# Fitting a nanobody to the edge of an acyl carrier protein

An exposed strand on a protein poses a mixed chemical problem. Its backbone offers hydrogen bonds, its greasy side chains offer surface to bury, and the charged groups nearby pay a price if they are taken out of water without a partner. A binder has to deal with all three at once.

The target here is an acyl carrier protein from Burkholderia, possibly just one domain of it, and the binder is a 125-residue nanobody. All structures and binding effects that follow come from computation rather than measurement.

Target sequence: MADSSSTRLDALDIDAVVRRLQQHSGDIVFEQRVSIPEADVLCCRYKGERFNVKFDLDYGVFVDRVGELSDEDIAEIVGWLTAV

Starting nanobody: EVQLLESGGGLVQPGGSLRLSCAASGRTSSINSMGWFRQAPGKGREFVATIGLSDGSTYYGDSVKGRFTISRDNSKNTAYLQMNSLRAEDTAVYYCAADESDTYFDPLNIERYYWGQGTQVTVSS

This is the structural model for those sequences.
């Protein structure tokens, strides 16, 4: 669960998500975008802990927990990325 | 574990060529593909090319098709990237990468990719 947990998002535009991450730069650190043949991955940190936002061609858009983020932390991140 | 060592980067004029090498060592039986990513200043790390180590299949990013060729020498655990017709926009740090996937870099494994330290390629008049 914690080491491979993913939260699916509604379909989101990657550029819009990058803008939302940057709008929350006081809380979220956006470290790098990695473009892979099947996906784009936005590598991020919240409270010093790693998470990814993955835009997978076949499976959709996910927030993937990498570090030790609580369910409440993930819910905050998802709220920021899906607001309005 | 697997270690990747890149070489061959440098300064070249537009239209020129360079050949990058990436030697893998350690537990190389655990990797099934090798490839290259690049990162220009202020940009994300972008897929360039991959080669399957068992079947030799290749896959290229759209921006480099027709100009770059990836190849391998399995007896040396080495992948090569021949870069021709270089342009200013090819300027980047080039990272060798390896993955357990047999045909391309699987996004489910991104936290497990092996990465080299990078070699600088600069295309400048």
């Amino acid at each position: 669960m914690a080491d491979s947990s993913s939260t699916r998002l509604d379909a989101l535009d990657i550029d819009a998500v990058v803008r939302r991450l940057q709008q929350h730069s006081g809380d979220i650190v956006f470290e790098q975008r990695v473009s892979i043949p099947e996906a784009d991955v936005l590598c991020c940190r919240y409270k010093g802990e790693r998470f990814n936002v993955k835009f997978d061609l076949d499976y959709g858009v996910f927030v993937d927990r990498v570090g030790e983020l609580s369910d409440e932390d993930i819910a905050e991140i998802v709220g920021w990325l899906t607001a309005v | 574990e697997v270690q990747l060592l890149e070489s061959g980067g440098g300064l070249v004029q537009p239209g020129g060529s360079l050949r990058l090498s990436c030697a893998a060592s350690g537990r190389t039986s655990s990797i099934n593909s090798m490839g290259w990513f690049r990162q220009a200043p202020g940009k994300g790390r972008e897929f360039v090319a991959t080669i399957g180590l068992s079947d030799g299949s290749t896959y290229y990013g759209d921006s480099v098709k027709g100009r770059f060729t990836i190849s391998r020498d399995n007896s040396k655990n080495t992948a090569y990237l021949q870069m021709n017709s270089l342009r200013a926009e090819d300027t980047a740090v080039y990272y060798c990468a390896a993955d357990e996937s047999d045909t391309y870099f699987d996004p489910l494994n991104i936290e497990r990719y092996y990465w080299g330290q990078g070699t600088q390629v600069t295309v400048s008049s």

Residues are numbered sequentially along each chain, not by an antibody scheme. In the starting model, the binder's framework residues Arg45 and Phe47 form backbone hydrogen bonds with the target strand at Arg33 and Ser35, while its Phe37 rests on the target's Val34 and Ile36. The binder's CDR3 loop covers more of this hydrophobic patch and reaches the target's Arg50 and Asn52.

A script chooses the edits. Each mutant is built from the best design so far, the incumbent, and compared with it.

## 1. S33A and P107V

The binder's Ser33, in CDR1, has no lasting contact with the target. Its Pro107, in CDR3, lies against the target's Ile36 and Ala39. With S33A and P107V included, the binder is predicted to track the incumbent closely, so neither edit is kept.

Ala33 stays out of contact, and Val107 touches Ile36 but not Ala39. Another compact nonpolar side chain seems able to stand in for the proline.

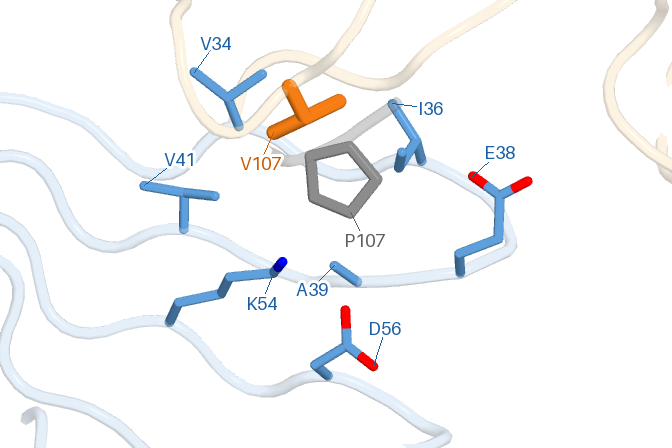
P107V near the target's Ile36 and Ala39, with the old side chain gray, the new one orange and target residues blue. Dashes in these pictures mark polar contacts in a single prediction; the discussion ignores those that don't recur across predictions.

## 2. E111W

The binder's Glu111, in CDR3, forms a salt bridge with the target's Arg50, hydrogen-bonds to Asn52 and leans on Val66. Changing it to tryptophan gives a predicted loss of affinity.

The mutant has no reliable bound model, so its contacts are unknown. A bulky neutral ring cannot replace a carboxylate's pairing with arginine, which is the likely cost.

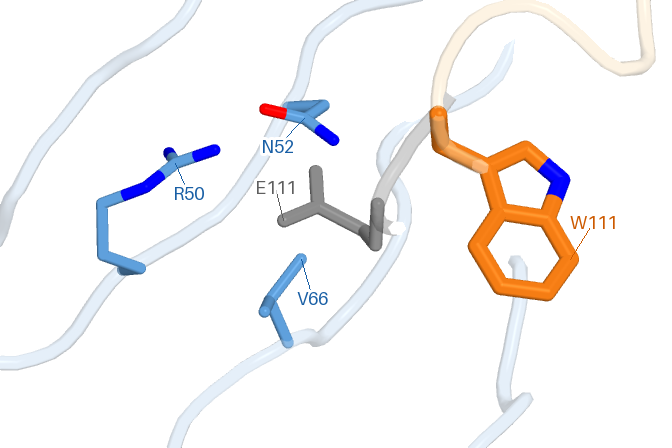
E111W overlaid on the earlier pose, with the target's Arg50, Asn52 and Val66.

## 3. Y59F and Y113E

Tyr59, in the binder's CDR2, rests on the target's Pro37, and Tyr113, in CDR3, on the target's Ile36. Carrying Y59F and Y113E, the binder forms a weaker modelled interaction than the incumbent does.

No trustworthy pose emerges. Y59F removes only a hydroxyl, whereas Y113E puts a charge beside a hydrophobic patch. The second looks more disruptive, but the pair cannot be separated.

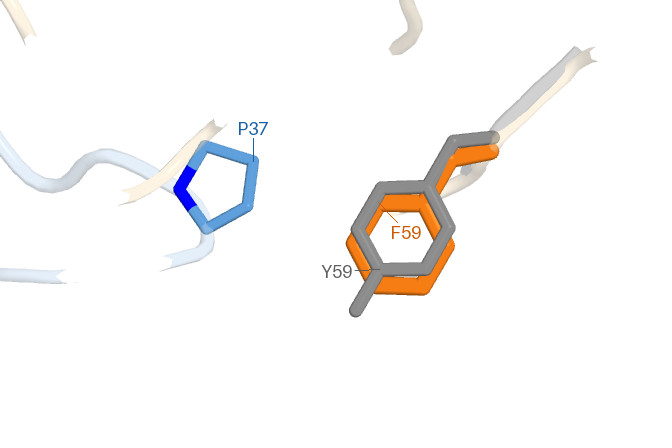
Y59F placed on the earlier pose, beside the target's Pro37.

## 4. Y59Q and I110R

Y59Q removes the binder's ring from the target's Pro37. I110R replaces a CDR3 isoleucine nestled among the target's Val34, Ile36 and Val41. This mutant is expected to bind less strongly.

Its position on the target is uncertain. Burying arginine among three aliphatic side chains would be expensive, though the glutamine may contribute too.

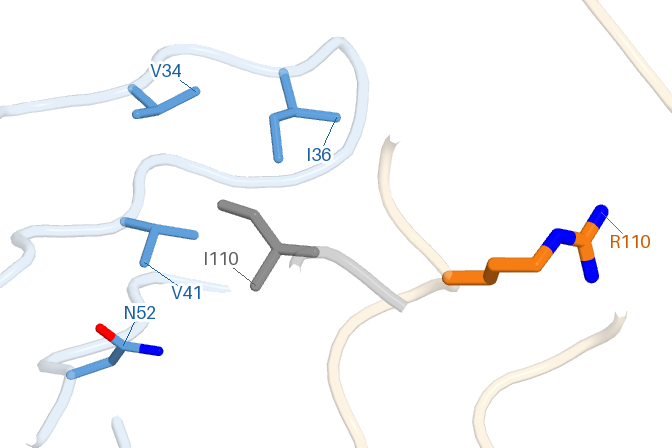
I110R overlaid on the earlier pose, among the target's Val34, Ile36, Val41 and Asn52.

## 5. F105W and E111S

The binder's Phe105, in CDR3, only grazes the target's Ile36, while its Glu111 engages Arg50, Asn52 and Val66. With F105W and E111S in place, the binder is predicted to underperform the incumbent.

The model settles on no dependable arrangement. Serine can hydrogen-bond, but it is short and uncharged, so the salt bridge is forfeited. Whether the larger ring at 105 adds to the harm is unknown.

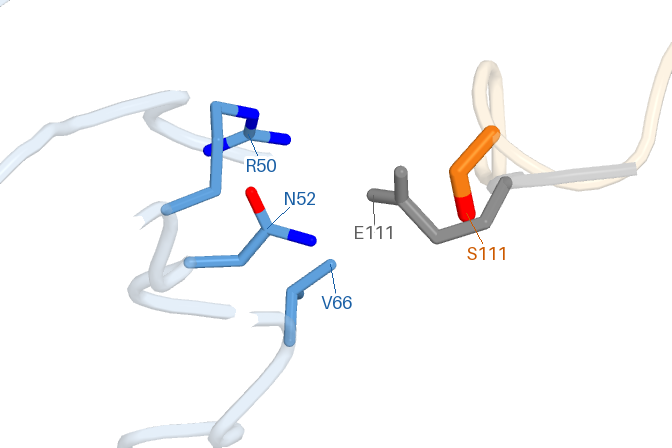
E111S on the earlier pose, facing the target's Arg50, Asn52 and Val66.

## 6. E111Y and Y113H

These edits replace the binder's acidic partner for the target's Arg50 and its tyrosine on the target's Ile36. Together they bring a drop in computed affinity.

There is no credible pose to inspect. Tyrosine's hydroxyl is probably a poor substitute for a negative charge, and histidine offers a smaller, more polar ring to the greasy patch.

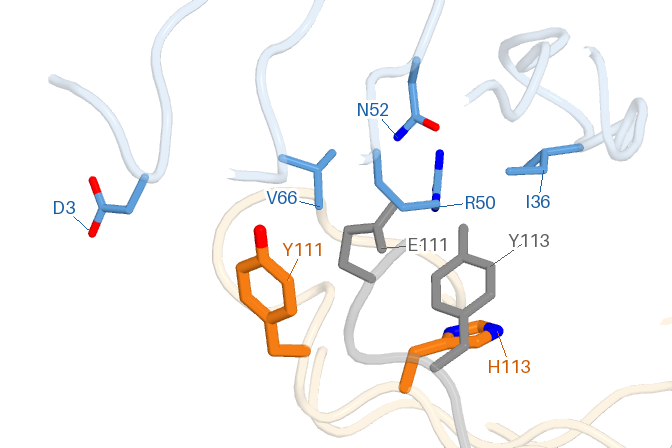
E111Y and Y113H overlaid on the earlier pose, with the target's Ile36, Arg50, Asn52 and Val66.

## 7. P107L and I110L

The binder's Pro107 covers the target's Ile36 and Ala39, and its Ile110 meets Val34, Ile36 and Val41. With leucine at both positions, the predicted interaction is weaker than the incumbent's.

The complex cannot be modelled with confidence. Both positions remain hydrophobic, so shape may be the issue: leucine is larger than proline and branches farther from the backbone than isoleucine.

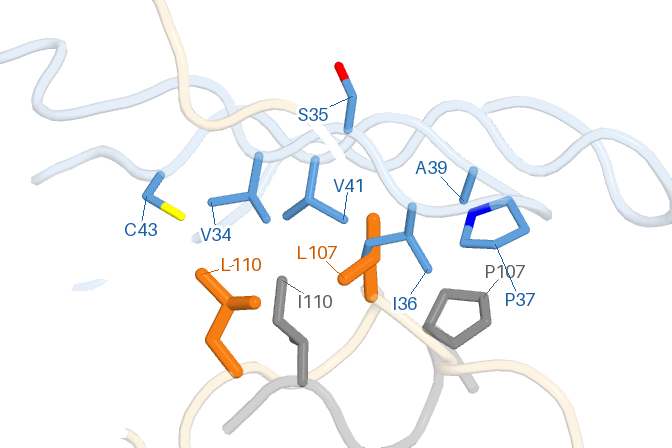
P107L and I110L on the earlier pose, around the target's Val34, Ile36, Ala39 and Val41.

## 8. F105L and L108N

Both of these binder CDR3 residues sit at the fringe, Phe105 brushing the target's Ile36 and Leu108 its Lys54. The F105L and L108N mutant probably binds less strongly, going by the prediction.

It yields no firm pose, and such light contacts do not explain the loss. An effect on the loop's own shape is possible.

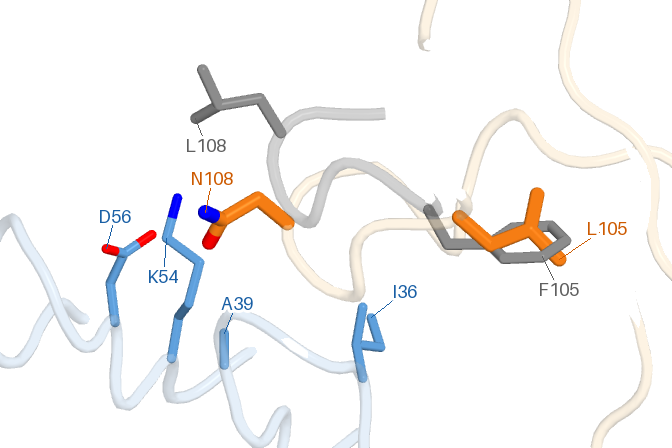
L108N and F105L overlaid on the earlier pose, near the target's Ile36, Ala39, Lys54 and Asp56.

## 9. Y59V and F105H

Here the binder exchanges the tyrosine on the target's Pro37 for valine, and the phenylalanine skimming Ile36 for histidine. With both edits, it is expected to fall behind the incumbent.

Again the binding mode is unresolved. Phe105 might support CDR3 from within, which histidine could do less well, but the simultaneous change at 59 leaves that a guess.

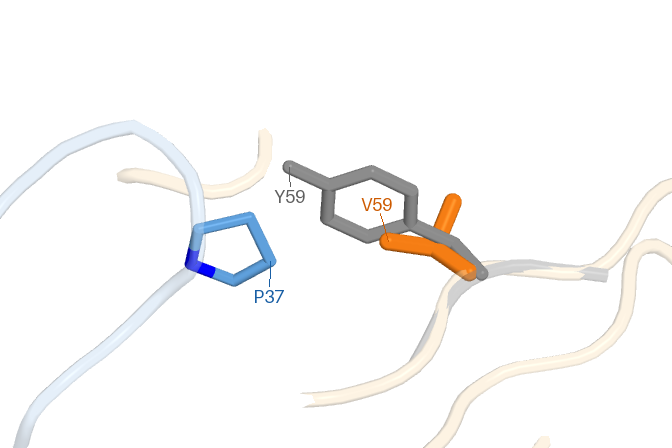
Y59V placed on the earlier pose, next to the target's Pro37.

## 10. L108D

The binder's Leu108 makes only glancing contact with the target's Lys54. Replacing it with aspartate gives a predicted gain in affinity, and this mutant becomes the incumbent.

Asp108 forms a salt bridge with Lys54. As this is the only edit, the gain belongs to it, probably because a marginal contact becomes a charge pair. The fit is imperfect, since the new carboxylate also lies near the target's Asp64, a like charge.

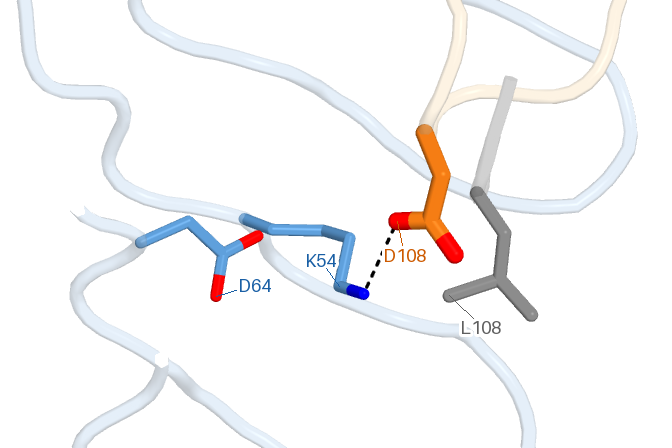
L108D with the target's Lys54 and Asp64.

## 11. F105L and Y113N

The binder's Phe105 and Tyr113 both meet the target's Ile36, the first only lightly. Carrying F105L and Y113N, the binder forms a far weaker predicted interaction than the new incumbent does.

No convincing complex results. Two aromatic rings go at once, and the small, polar asparagine is likely to cover the hydrophobic patch poorly.

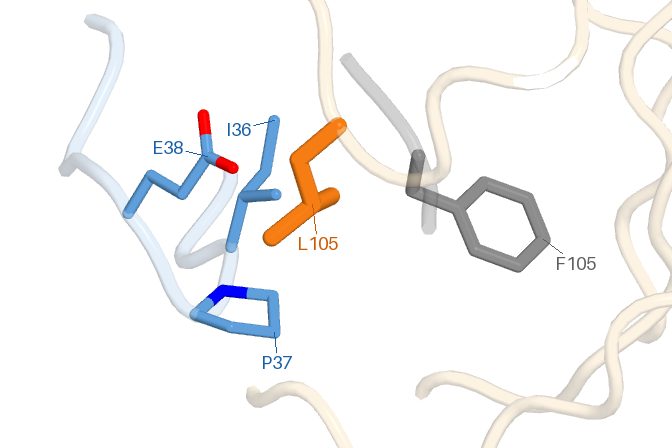
F105L overlaid on the earlier pose, near the target's Ile36, Pro37 and Glu38.

## 12. P107A and I110D

In this incumbent, the binder's Pro107 touches the target's Ala39 and Lys54, and its Ile110 touches Val34 and Val41. The P107A and I110D mutant is expected to bind much less strongly.

Its pose is undetermined. An aspartate between valines would give up its water with little in return, and alanine may also loosen the loop.

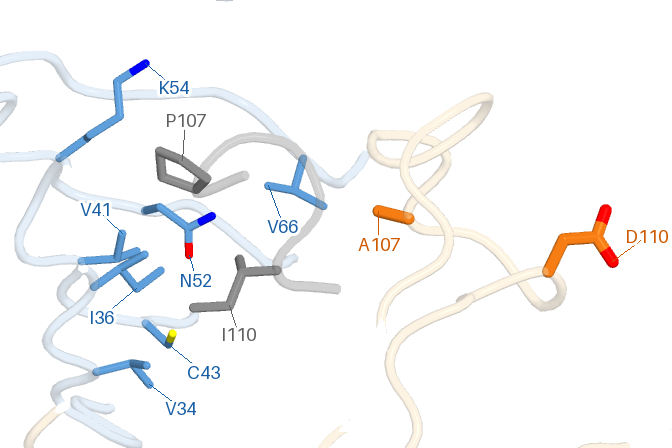
P107A and I110D on the earlier pose, with the target's Val34, Ile36, Val41 and Lys54.

## 13. F105M and E111L

F105M alters the binder's slight contact with the target's Ile36, and E111L replaces the glutamate that meets Arg50, Asn52 and Val66. With these included, the binder is predicted to trail the incumbent by a wide margin.

The model offers no reliable contacts. Leucine could suit Val66 but has nothing for the two polar partners. That fits the earlier losses at 111, although methionine may share the blame.

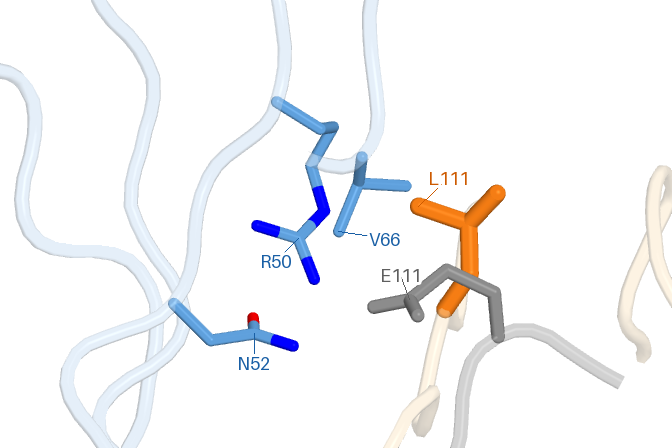
E111L beside the target's Arg50, Asn52 and Val66.

## 14. D108P

The binder's Asp108 pairs with the target's Lys54 while sitting close to Asp64. Proline in its place brings a large loss of computed affinity.

No well-defined pose remains. The salt bridge is necessarily gone, but the starting design had a pose without it. Proline also restricts the backbone and removes its amide hydrogen, so a second one directly after Pro107 may distort CDR3.

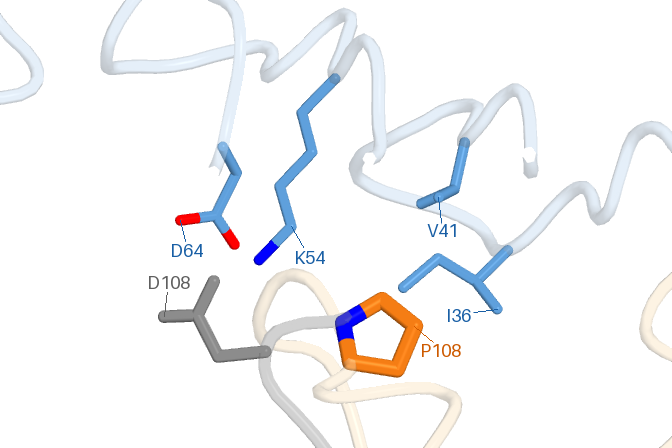
D108P with the target's Ile36, Val41, Lys54 and Asp64.

## 15. D108S and E111D

Both edits change acidic binder residues: Asp108, between the target's Lys54 and Asp64, and Glu111, against Arg50, Asn52 and Val66. Carrying D108S and E111D, the binder forms a stronger modelled interaction than the incumbent does, and both edits go forward.

Asp111 keeps all three of glutamate's contacts with a side chain one carbon shorter. Ser108 has no persistent contact in this model, so the salt bridge to Lys54 disappears along with the repulsion from Asp64. That relief may help, or the less flexible acid at 111 may fit better. Neither edit can take the credit alone.

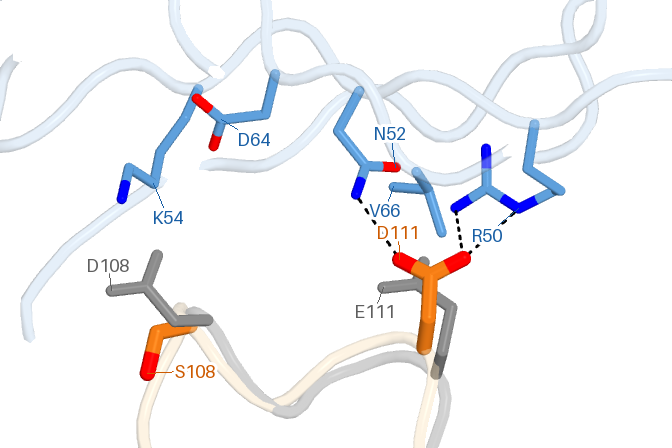
E111D and D108S with the target's Arg50, Asn52, Lys54, Asp64 and Val66.

## 16. D55S

The binder's Asp55, in CDR2, has no regular contact with the target. The D55S mutant is expected to bind about as strongly as the incumbent, and it is not kept.

Ser55 stays clear of the target too. Elsewhere, the binder's Arg45 now touches the target's Gln32 and its Pro107 gains a backbone hydrogen bond to Lys54, without any clear predicted benefit.

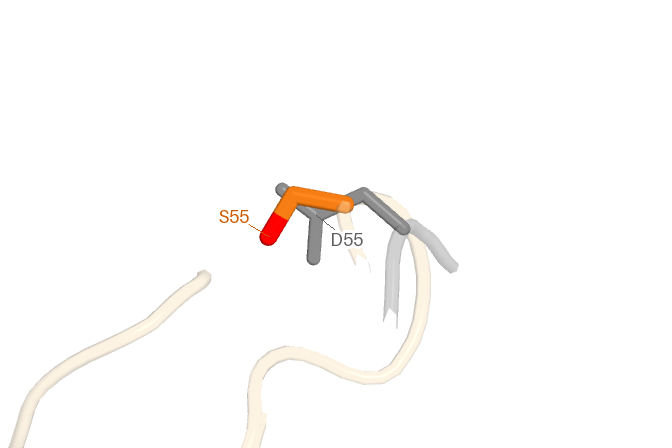
D55S, with no target residue close enough to be drawn.

## 17. I110L and Y113R

The binder's Ile110 sits among the target's Val34, Ile36 and Val41, and its Tyr113 lies on Ile36. With I110L and Y113R present, the binder is predicted to fall far short of the incumbent.

The mutant cannot be placed reliably. Arginine brings charge to a nonpolar surface, and leucine may fit poorly. Both mutants containing I110L lose, but each carries a second edit.

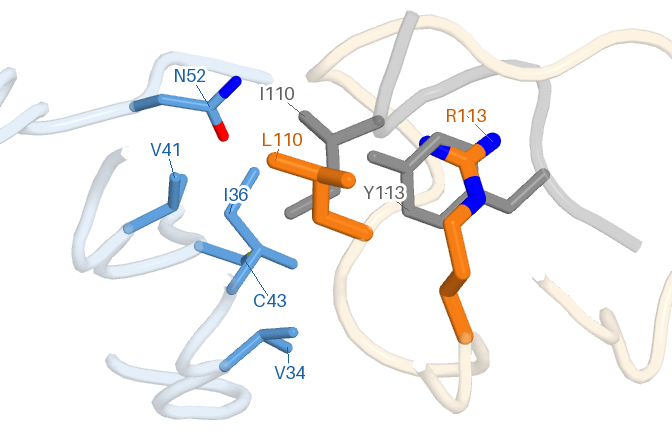
I110L and Y113R near the target's Val34, Ile36 and Val41.

## 18. Y59K and D111Y

The binder's Tyr59 rests on the target's Pro37, and its Asp111 engages Arg50, Asn52 and Val66. Y59K with D111Y produces a steep fall in predicted affinity.

There is no dependable structure to read. Losing the carboxylate opposite Arg50 is a plausible cause, since every neutral replacement tried there accompanies a loss. The lysine's share is unknown.

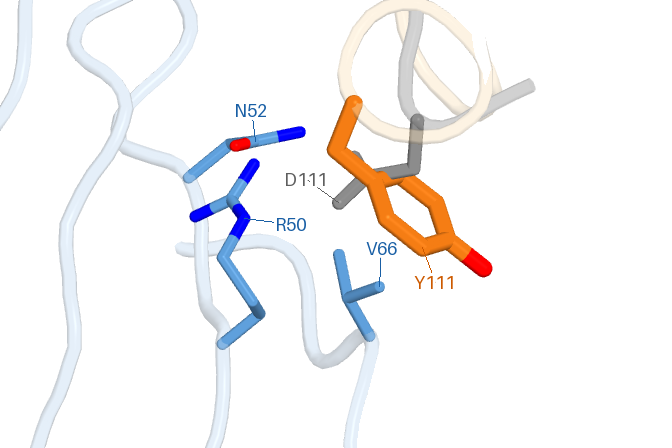
D111Y with the target's Arg50, Asn52 and Val66.

## 19. Y59D and Y113W

These edits replace the binder's tyrosines on the target's Pro37 and Ile36, respectively. Carrying Y59D and Y113W, the binder forms a far stronger predicted interaction than the incumbent does, and takes its place.

Asp59 makes no lasting contact, while Trp113 lies against the target's Val34. Three other binder residues gain contacts: Arg45 with the target's Gln32, Phe47 with Ile36 and Pro107 with Lys54. The larger ring may help the interface settle more snugly, although the edits are not tested separately. Tyr59's contact evidently can be spared here, which cautions against blaming earlier losses on it.

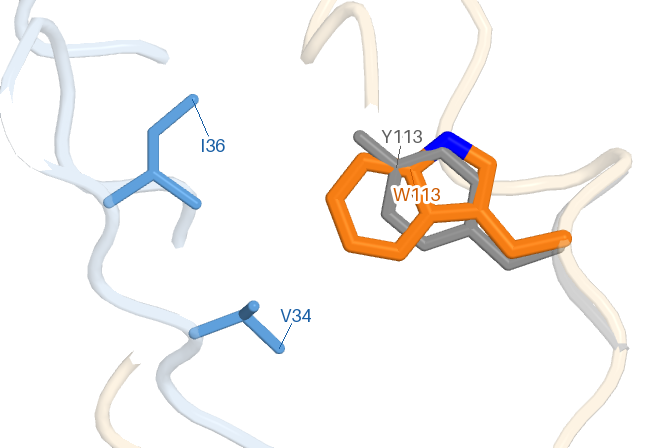
Y113W with the target's Val34 and Ile36.

## The resulting design

The best design overall is mutant 19, which differs from the start by Y59D, L108S, E111D and Y113W.

Final sequence: EVQLLESGGGLVQPGGSLRLSCAASGRTSSINSMGWFRQAPGKGREFVATIGLSDGSTDYGDSVKGRFTISRDNSKNTAYLQMNSLRAEDTAVYYCAADESDTYFDPSNIDRWYWGQGTQVTVSS

It is predicted to bind far better than the starting nanobody, with moderate confidence in the modelled interface. In this final model, the binder's Ser108 hydrogen-bonds to the target's Lys54, its Gln39 hydrogen-bonds to Gln32, and its Trp115 joins the cluster on Val34.

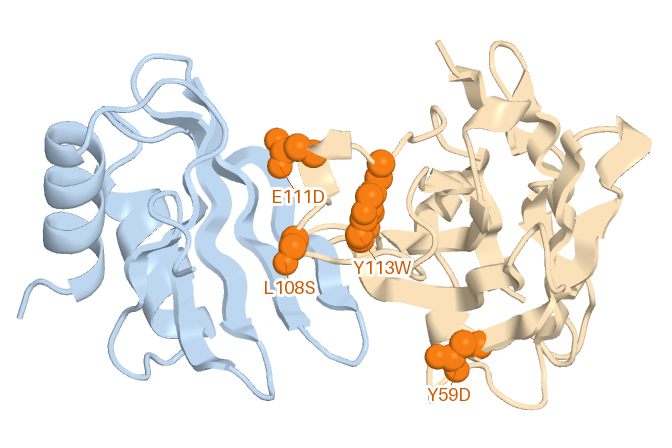
The final complex, with the target pale blue, the binder pale orange and the side chains that differ from the start as orange spheres.

## What this target wants

The predictions favor a binder that pairs its backbone with the target's Arg33 and Ser35, as framework positions 45 and 47 do, and covers Val34, Ile36 and Val41 with nonpolar side chains. The binder's Phe37 and Phe47 supply part of that cover and are never varied. CDR3 adds a compact residue at 107, isoleucine at 110 and a large aromatic at 113, with tryptophan in the best design.

At the polar edge, the predictions favor a carboxylate at binder position 111, facing the target's Arg50 and Asn52. Position 108, near the target's Lys54 and Asp64, accommodates aspartate or serine. Position 59 need not touch the target.

The clearest things to avoid, each shown by a single edit, are tryptophan at 111 and proline at 108. Paired edits also argue against other neutral residues at 111, charge or leucine at 110, charged or smaller polar residues at 113, and replacing Phe105.